# Mutating a nanobody against an aldoketomutase

The target is an aldoketomutase from unclassified Candidatus Epulonipiscium.

Target sequence: MNYKLEHACIRVFDLDKSQKFYEDALGLEVVNKKDFSEYKFTLVYMSDENRNFEIELTYNYDTEKPYELGHGFSHFAVVTEDINASFANHEKMGVTCTPIKSLGEGFATFYFIEDPDGYKIEVIEKK

Starting nanobody, numbered sequentially along the chain: QVQLQESGGGLVQPGGSLRLSCAASGSISGIRALGWYRQAPGKQREQVATIVSGRGIYYADSVKGRFTISRDNAKNTVYLQMNSLKPEDTAVYYCNAFGVSGAEGYYDSWGQGTQVTVSS

Co-folded model of the target and the binder:
Amino acid sequence: MNYKLEHACIRVFDLDKSQKFYEDALGLEVVNKKDFSEYKFTLVYMSDENRNFEIELTYNYDTEKPYELGHGFSHFAVVTEDINASFANHEKMGVTCTPIKSLGEGFATFYFIEDPDGYKIEVIEKK
Amino acid sequence: QVQLQESGGGLVQPGGSLRLSCAASGSISGIRALGWYRQAPGKQREQVATIVSGRGIYYADSVKGRFTISRDNAKNTVYLQMNSLKPEDTAVYYCNAFGVSGAEGYYDSWGQGTQVTVSS
């Protein structure tokens, strides 16, 4: 049997703010939206231009407090062709969590950003 | 959250050996890299050796074959075995730990340093 990663789901407190973050910070596009208003939630699926994997934003209408993320899940990761230009853009947006860090020749160069709910995203230099 | 304490520096003759230790305490979950940097007077801090979790070990070209980094996970301690020391190895040696923690984000912690002096 062959399996393909389809999506990962995160719960978001403010759907519009989260959607805008993923559009502005990562250039993702909404690829599907499902309103289950009868059941008081909305799903928004976002992906890059290759459409190989999606982030599902789950918005529950009745949530009164931001979600507690816990300590188990760590982060998502994306790659970028120009890490310095990417970092400058994310610093301008005020979303960077770390400076650019390099672990040495032959190892990763990266930094982290944070979405509106506190989910971390690792931005990795494409090699 | 991660505290680092270096030890084992000192004065040694050219060709000698030293073993540096770095004890890590506090909240050490999610360590991605643990290693050694050094800074000689008037120079920029440079990476010496780094254990990258699950990936391997980096050594600077200037120390390859002479220095060996190792880790004792039970003691949360990283070591730098320095052999065939040269005057150009004279520097303050710093321990560094970098990690990603889901609750706290990330950490990039540095020790206070230990002096290594190689004099003829």

All structures and outcomes here are computed predictions, not measurements.

## Candidate 1

The binder's CDR3 takes two mutations, Ala103 to Arg and Tyr107 to Glu. The starting design cannot be placed reliably on the target, so its contacts are unknown.

The variant is predicted to bind worse, leaving the starting design as the incumbent. Its placement is also uncertain, so contacts cannot explain the decline.

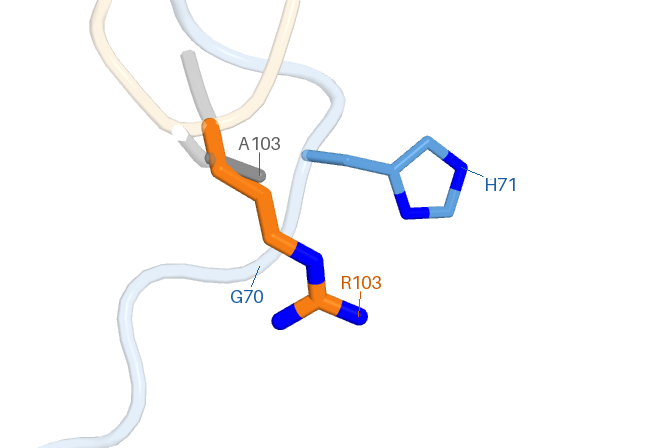
Ala103 to Arg near target Gly70 and His71, with the old side chain gray, the new one orange and target residues blue. Each close-up shows one of several predicted models, with close polar atoms joined by dashes; a bond that most other predictions lack is treated as absent in the text.

## Candidate 2

Ile57 to Ala and Tyr58 to Pro in CDR2 accompany Phe98 to Tyr in CDR3. Again, the old residues have no dependable contacts.

These mutations are expected to weaken the complex and are dropped. No reliable pose emerges. Proline may distort the CDR2 backbone, but its effect is not isolated.

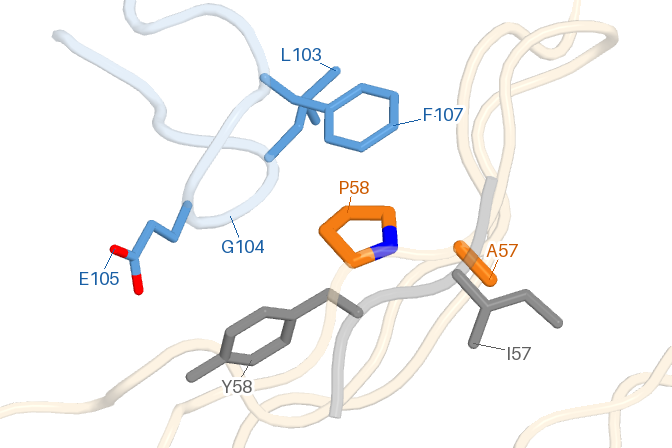
Tyr58 to Pro and Ile57 to Ala near target Leu103, Gly104 and Phe107.

## Candidate 3

The single mutation is Arg32 to Lys in CDR1, where the arginine's partners are unresolved.

The binder outperforms the incumbent in prediction and replaces it. A credible pose appears, with Lys32 resting against target Phe110 and forming a salt bridge to target Glu122. Both side chains are positive, so lysine's slimmer tip probably fits this site better.

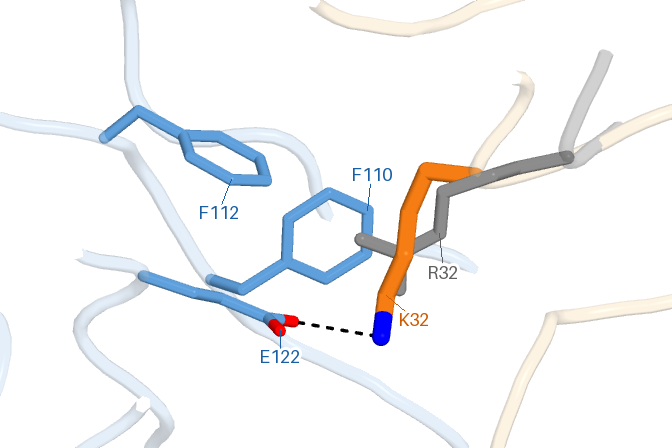
Arg32 to Lys near target Phe110, Phe112 and Glu122.

## Candidate 4

Tyr58 to Trp in CDR2 pairs with Gly102 to Ser in CDR3. The tyrosine lies against target Gly104 and Phe107, while the glycine grazes target Gly70 and Lys120.

Modelled binding improves, and both mutations carry forward. Trp58 keeps the tyrosine's partners, adds target Glu105 and hydrogen-bonds to the backbone of target Gly104. Ser102 meets target Leu69. Either the broader ring or the added serine side chain could supply the gain.

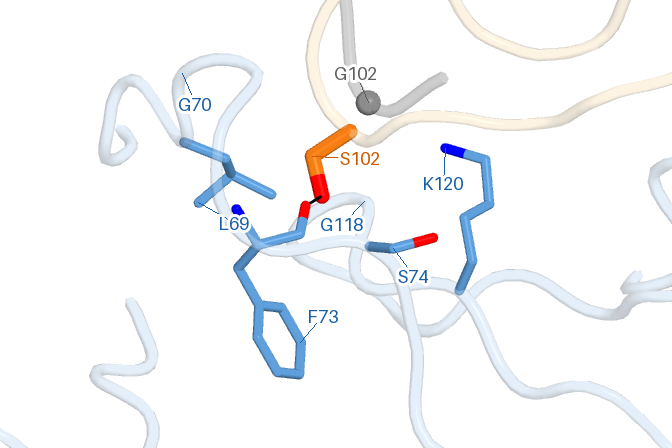
Gly102 to Ser near target Leu69, Gly70 and Lys120.

## Candidate 5

Trp58 to Arg replaces the CDR2 ring that covers target Gly104, Glu105 and Phe107 and hydrogen-bonds to that glycine's backbone.

The mutation is expected to weaken the complex greatly, so Trp58 stays. The binder no longer has a reliable placement, suggesting that a flexible, charged chain substitutes poorly for a flat aromatic surface here.

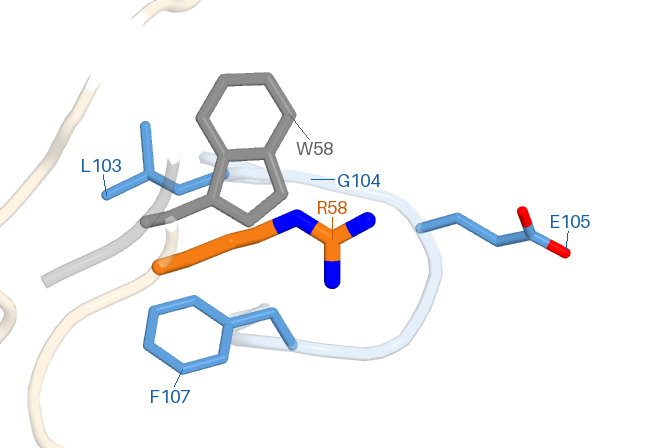
Trp58 to Arg near target Gly104, Glu105 and Phe107.

## Candidate 6

Lys32 to Tyr exchanges the CDR1 residue that touches target Phe110 and pairs with the charge of target Glu122.

In prediction, the binder performs about like the incumbent, which stays. Tyr32 contacts target Phe110, Phe112 and Glu122, hydrogen-bonding to the last, and some packing shifts elsewhere. Added packing and a hydrogen bond apparently offset the lost salt bridge, so a positive charge seems dispensable.

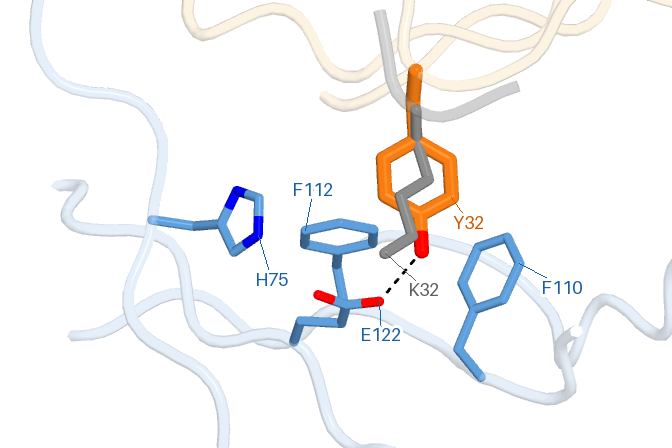
Lys32 to Tyr near target Phe110, Phe112 and Glu122.

## Candidate 7

Ile57 to Thr in CDR2 joins Ser101 to Gly and Ala103 to Gly in CDR3. Ile57 brushes target Phe107, and Ser101 brushes target Lys120. Ala103 sits against target Gly70 and His71, sharing a backbone hydrogen bond with the former.

The variant is predicted to bind better and becomes the incumbent. Both glycine backbones hydrogen-bond to target Lys120, which binder Val100 now touches too, while Thr57 remains peripheral. Binder Ser102 moves from target Leu69 to His71, and binder Phe98 leaves target Phe112. Glycine's flexibility may let CDR3 settle around the lysine, though no mutation is tested alone.

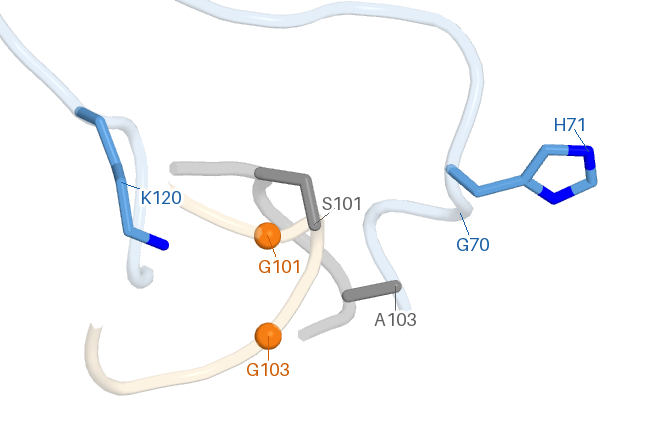
Ala103 to Gly and Ser101 to Gly near target Gly70, His71 and Lys120.

## Candidate 8

Gly56 to Thr and Trp58 to Gln in CDR2 come with Tyr106 to Trp in CDR3. Gly56 skims target Phe107, Trp58 covers target Gly104 and Phe107, and Tyr106 leans on target Thr98 and Pro99.

The set is expected to weaken the complex and is discarded. Trp106 keeps the tyrosine's partners and adds a hydrogen bond to the backbone of target Cys97. However, Thr56 finds no lasting partner, and binder Gln58 and Gln47 respectively lose packing and a hydrogen bond to target Gly104. Losing the ring at position 58 is a plausible cause, consistent with candidate 5.

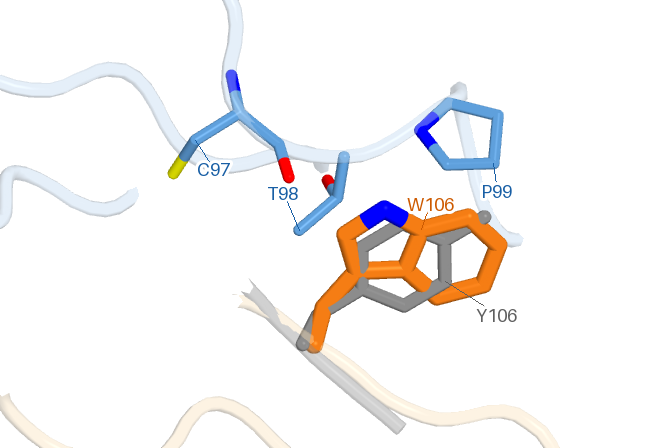
Tyr106 to Trp near target Cys97, Thr98 and Pro99.

## Candidate 9

Lys32 to Asn, Val52 to Leu, Arg55 to Phe and Val100 to Trp span all three CDRs. Lys32 engages target Phe110, Phe112 and Glu122; Val52 touches target Leu103, Phe107 and Ala108. Arg55 rests on target Phe107, and Val100 on target Phe112 and Lys120.

The binder falls far below the incumbent in prediction and is set aside. Its pose is unresolved. Three bulkier hydrophobic groups may crowd the interface, and asparagine cannot form the salt bridge, but these effects cannot be separated.

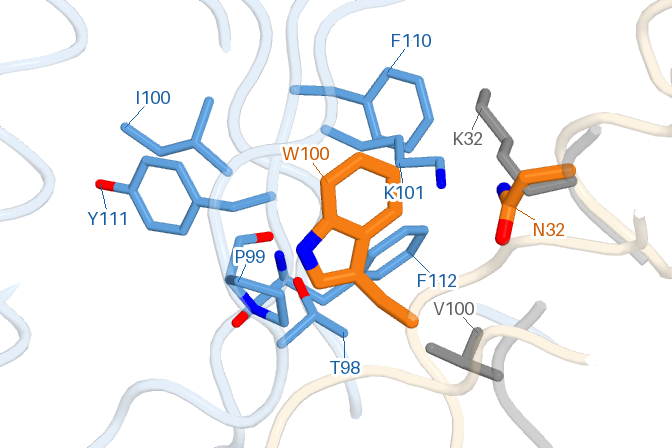
Val100 to Trp and Lys32 to Asn, overlaid on the earlier pose, near target Thr98, Phe110 and Phe112.

## Candidate 10

The mutations are Gly30 to His in CDR1, Thr57 to Ile in CDR2, and Val100 to Ala and Tyr106 to Ala in CDR3. Gly30 has no regular partner, and Thr57 grazes target Phe107. Val100 contacts target Phe112 and Lys120, and Tyr106 contacts target Thr98 and Pro99.

Computed binding is better, and all four enter the incumbent. His30 hydrogen-bonds to target Ser74 and the backbone of target His71. Ala100 keeps valine's partners and adds a hydrogen bond from its backbone to target Ser74. Ala106 touches target Cys97, while Ile57 stays marginal. Elsewhere, binder Asn96 gains a hydrogen bond to target Lys101, and binder Gly101 loses its bond to target Lys120. The histidine may provide an anchor while smaller side chains let CDR3 reseat.

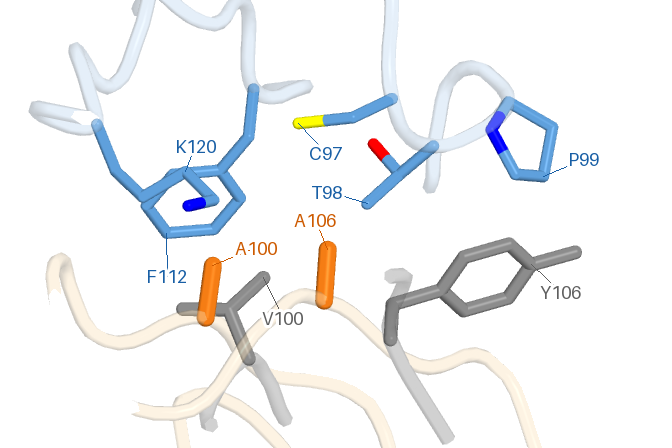
Val100 to Ala and Tyr106 to Ala near target Cys97, Pro99, Phe112 and Lys120.

## Candidate 11

Ser102 to Arg alters CDR3. By now the serine nestles against target Phe73 and Tyr119, its backbone hydrogen-bonding to target Phe73, Ser74 and Lys120, and its hydroxyl to the backbones of the latter two.

A much weaker complex is expected, so Ser102 stays. The pose shifts, with Arg102 reaching target Gly70 and His71 instead, and binder His30, Ala100 and Gly103 lose hydrogen bonds. Arginine is probably too long for the niche that serine occupies.

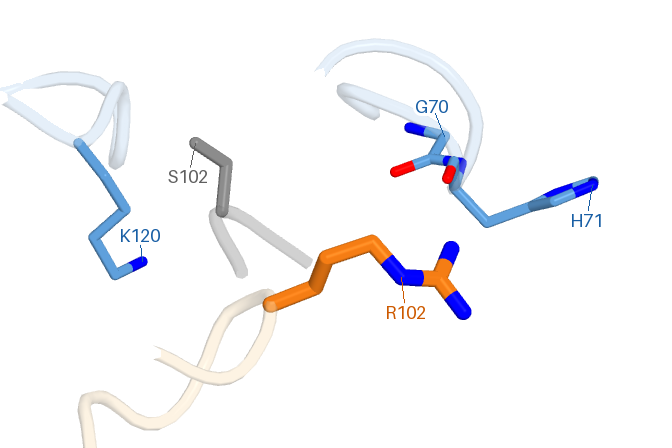
Ser102 to Arg, with the old binder overlaid on the new pose, near target Gly70, His71 and Lys120.

## Candidate 12

CDR3 receives Gly101 to Arg, Gly103 to Lys and Asp108 to Leu. Gly101 lightly touches target Phe73, Ser74 and Lys120. Gly103 shares a backbone hydrogen bond with target Gly70, and Asp108 forms a salt bridge with target Lys101.

The binder is predicted to underperform the incumbent by a wide margin and is dropped. No trustworthy pose remains. Possible causes include lost loop flexibility, repulsion from target Lys120 and removal of the salt bridge.

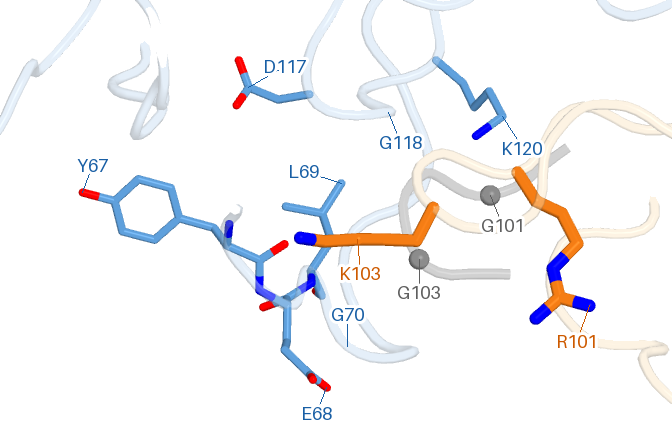
Gly103 to Lys and Gly101 to Arg, overlaid on the earlier pose, near target Leu69, Gly70 and Lys120.

## Candidate 13

Ala100 to Val restores the original CDR3 residue. The alanine touches target Phe112 and Lys120, and its backbone hydrogen-bonds to target Ser74.

The variant is predicted to bind far worse, so Ala100 stays. Valine keeps those contacts, yet binder His30 loses its hydrogen bonds to target His71 and Ser74, and binder Lys32 leaves target Phe112. Although earlier incumbents accommodate valine, its branching here seems to prop CDR1 away from the target. A mutation can preserve its own contacts while disturbing another loop's.

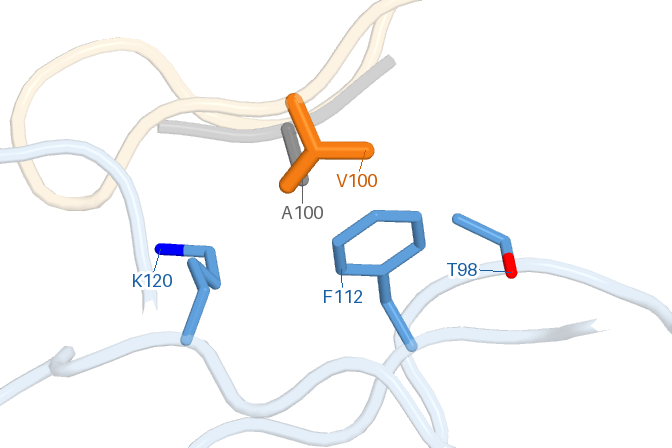
Ala100 to Val near target Thr98, Phe112 and Lys120.

## Candidate 14

Each CDR takes one mutation: Ala33 to His, Ile57 to Pro and Asn96 to Ser. Ala33 skims target Leu103 and Phe110, Ile57 skims target Phe107, and Asn96 hydrogen-bonds to target Lys101.

The combination is expected to weaken the complex severely and is rejected. With no dependable placement, the causes are conjectural: histidine may lack room, proline may strain CDR2, or serine may fall short of the lysine.

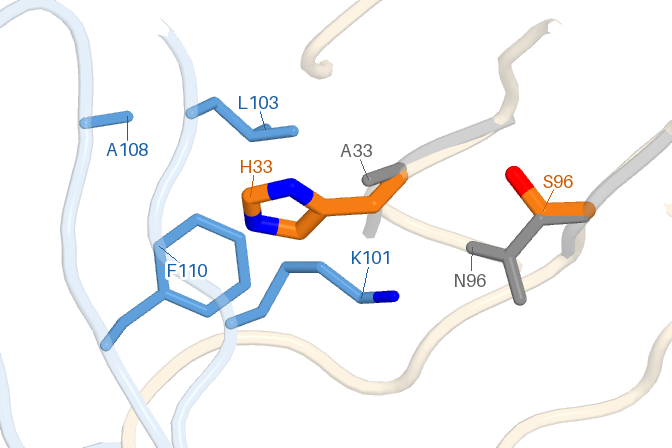
Ala33 to His and Asn96 to Ser, overlaid on the earlier pose, near target Lys101, Leu103 and Phe110.

## Candidate 15

His30 to Asp and Lys32 to Asn alter CDR1. His30 hydrogen-bonds to target His71 and Ser74, while Lys32 lies along target Phe110 and Phe112 and pairs with target Glu122.

The binder trails the incumbent in prediction, and neither mutation is kept. Asp30 makes no lasting contact, and Asn32 keeps both phenylalanines but loses the salt bridge. Target Lys101 trades its salt bridge with binder Asp108 for a hydrogen bond with binder Tyr37. The shorter side chains probably cannot reach the polar partners of CDR1.

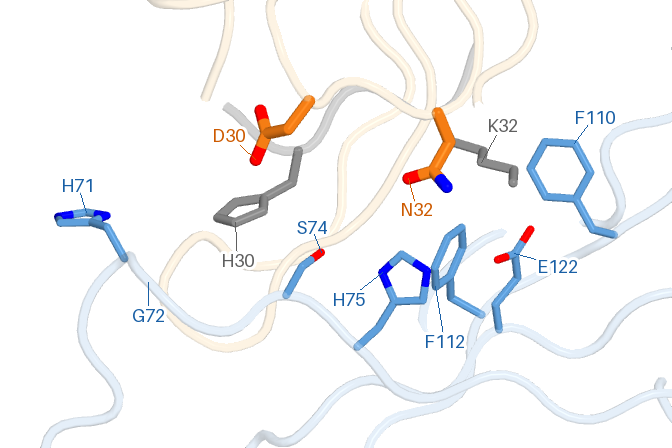
Lys32 to Asn and His30 to Asp near target His71, Ser74, Phe110 and Glu122.

## Candidate 16

Val52 to Ser changes a CDR2 residue that rests against target Phe107.

Modelled binding is far worse, so Val52 stays. The variant cannot be placed with confidence. A small hydroxyl group likely fails to replace valine's hydrophobic contact with the ring.

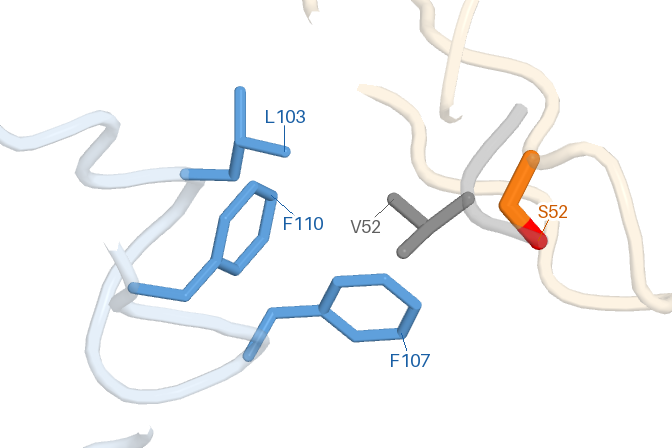
Val52 to Ser, overlaid on the earlier pose, near target Leu103, Phe107 and Phe110.

## What the predictions favor

Candidate 10 is the best design, predicted to bind far better than the start, with moderate confidence in its interface. It differs from the start at His30, Lys32, Trp58, Ala100, Gly101, Ser102, Gly103 and Ala106.

Final sequence: QVQLQESGGGLVQPGGSLRLSCAASGSISHIKALGWYRQAPGKQREQVATIVSGRGIWYADSVKGRFTISRDNAKNTVYLQMNSLKPEDTAVYYCNAFGAGSGEGAYDSWGQGTQVTVSS

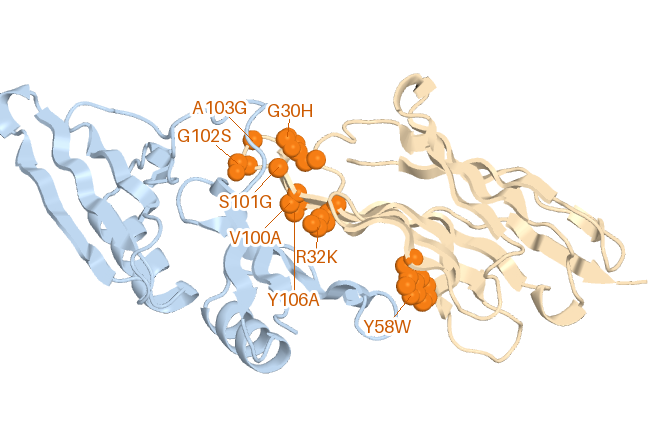
The final complex, with the target pale blue, the binder pale orange and side chains that differ from the start as orange spheres.

Around target Phe107, the predictions favor hydrophobic and aromatic side chains, supplied by binder Val52 and Trp58. Binder position 32 suits lysine or tyrosine, which both touch target Phe110 and reach target Glu122. Binder His30 supplies hydrogen bonds to target His71 and Ser74, though it is never varied alone.

In CDR3, the predictions favor small residues from 100 to 103, especially Ala100 and Ser102, whose backbones hydrogen-bond to the target around Ser74. Binder Phe98 covers target Phe110 and Phe112, and binder Asn96 and Asp108 offer polar and acidic partners to target Lys101, although their individual contributions are untested.

The clearest changes to avoid, by these predictions, are extra bulk at binder positions 100 and 102, arginine in place of the ring at 58, and serine in place of the hydrophobic side chain at 52.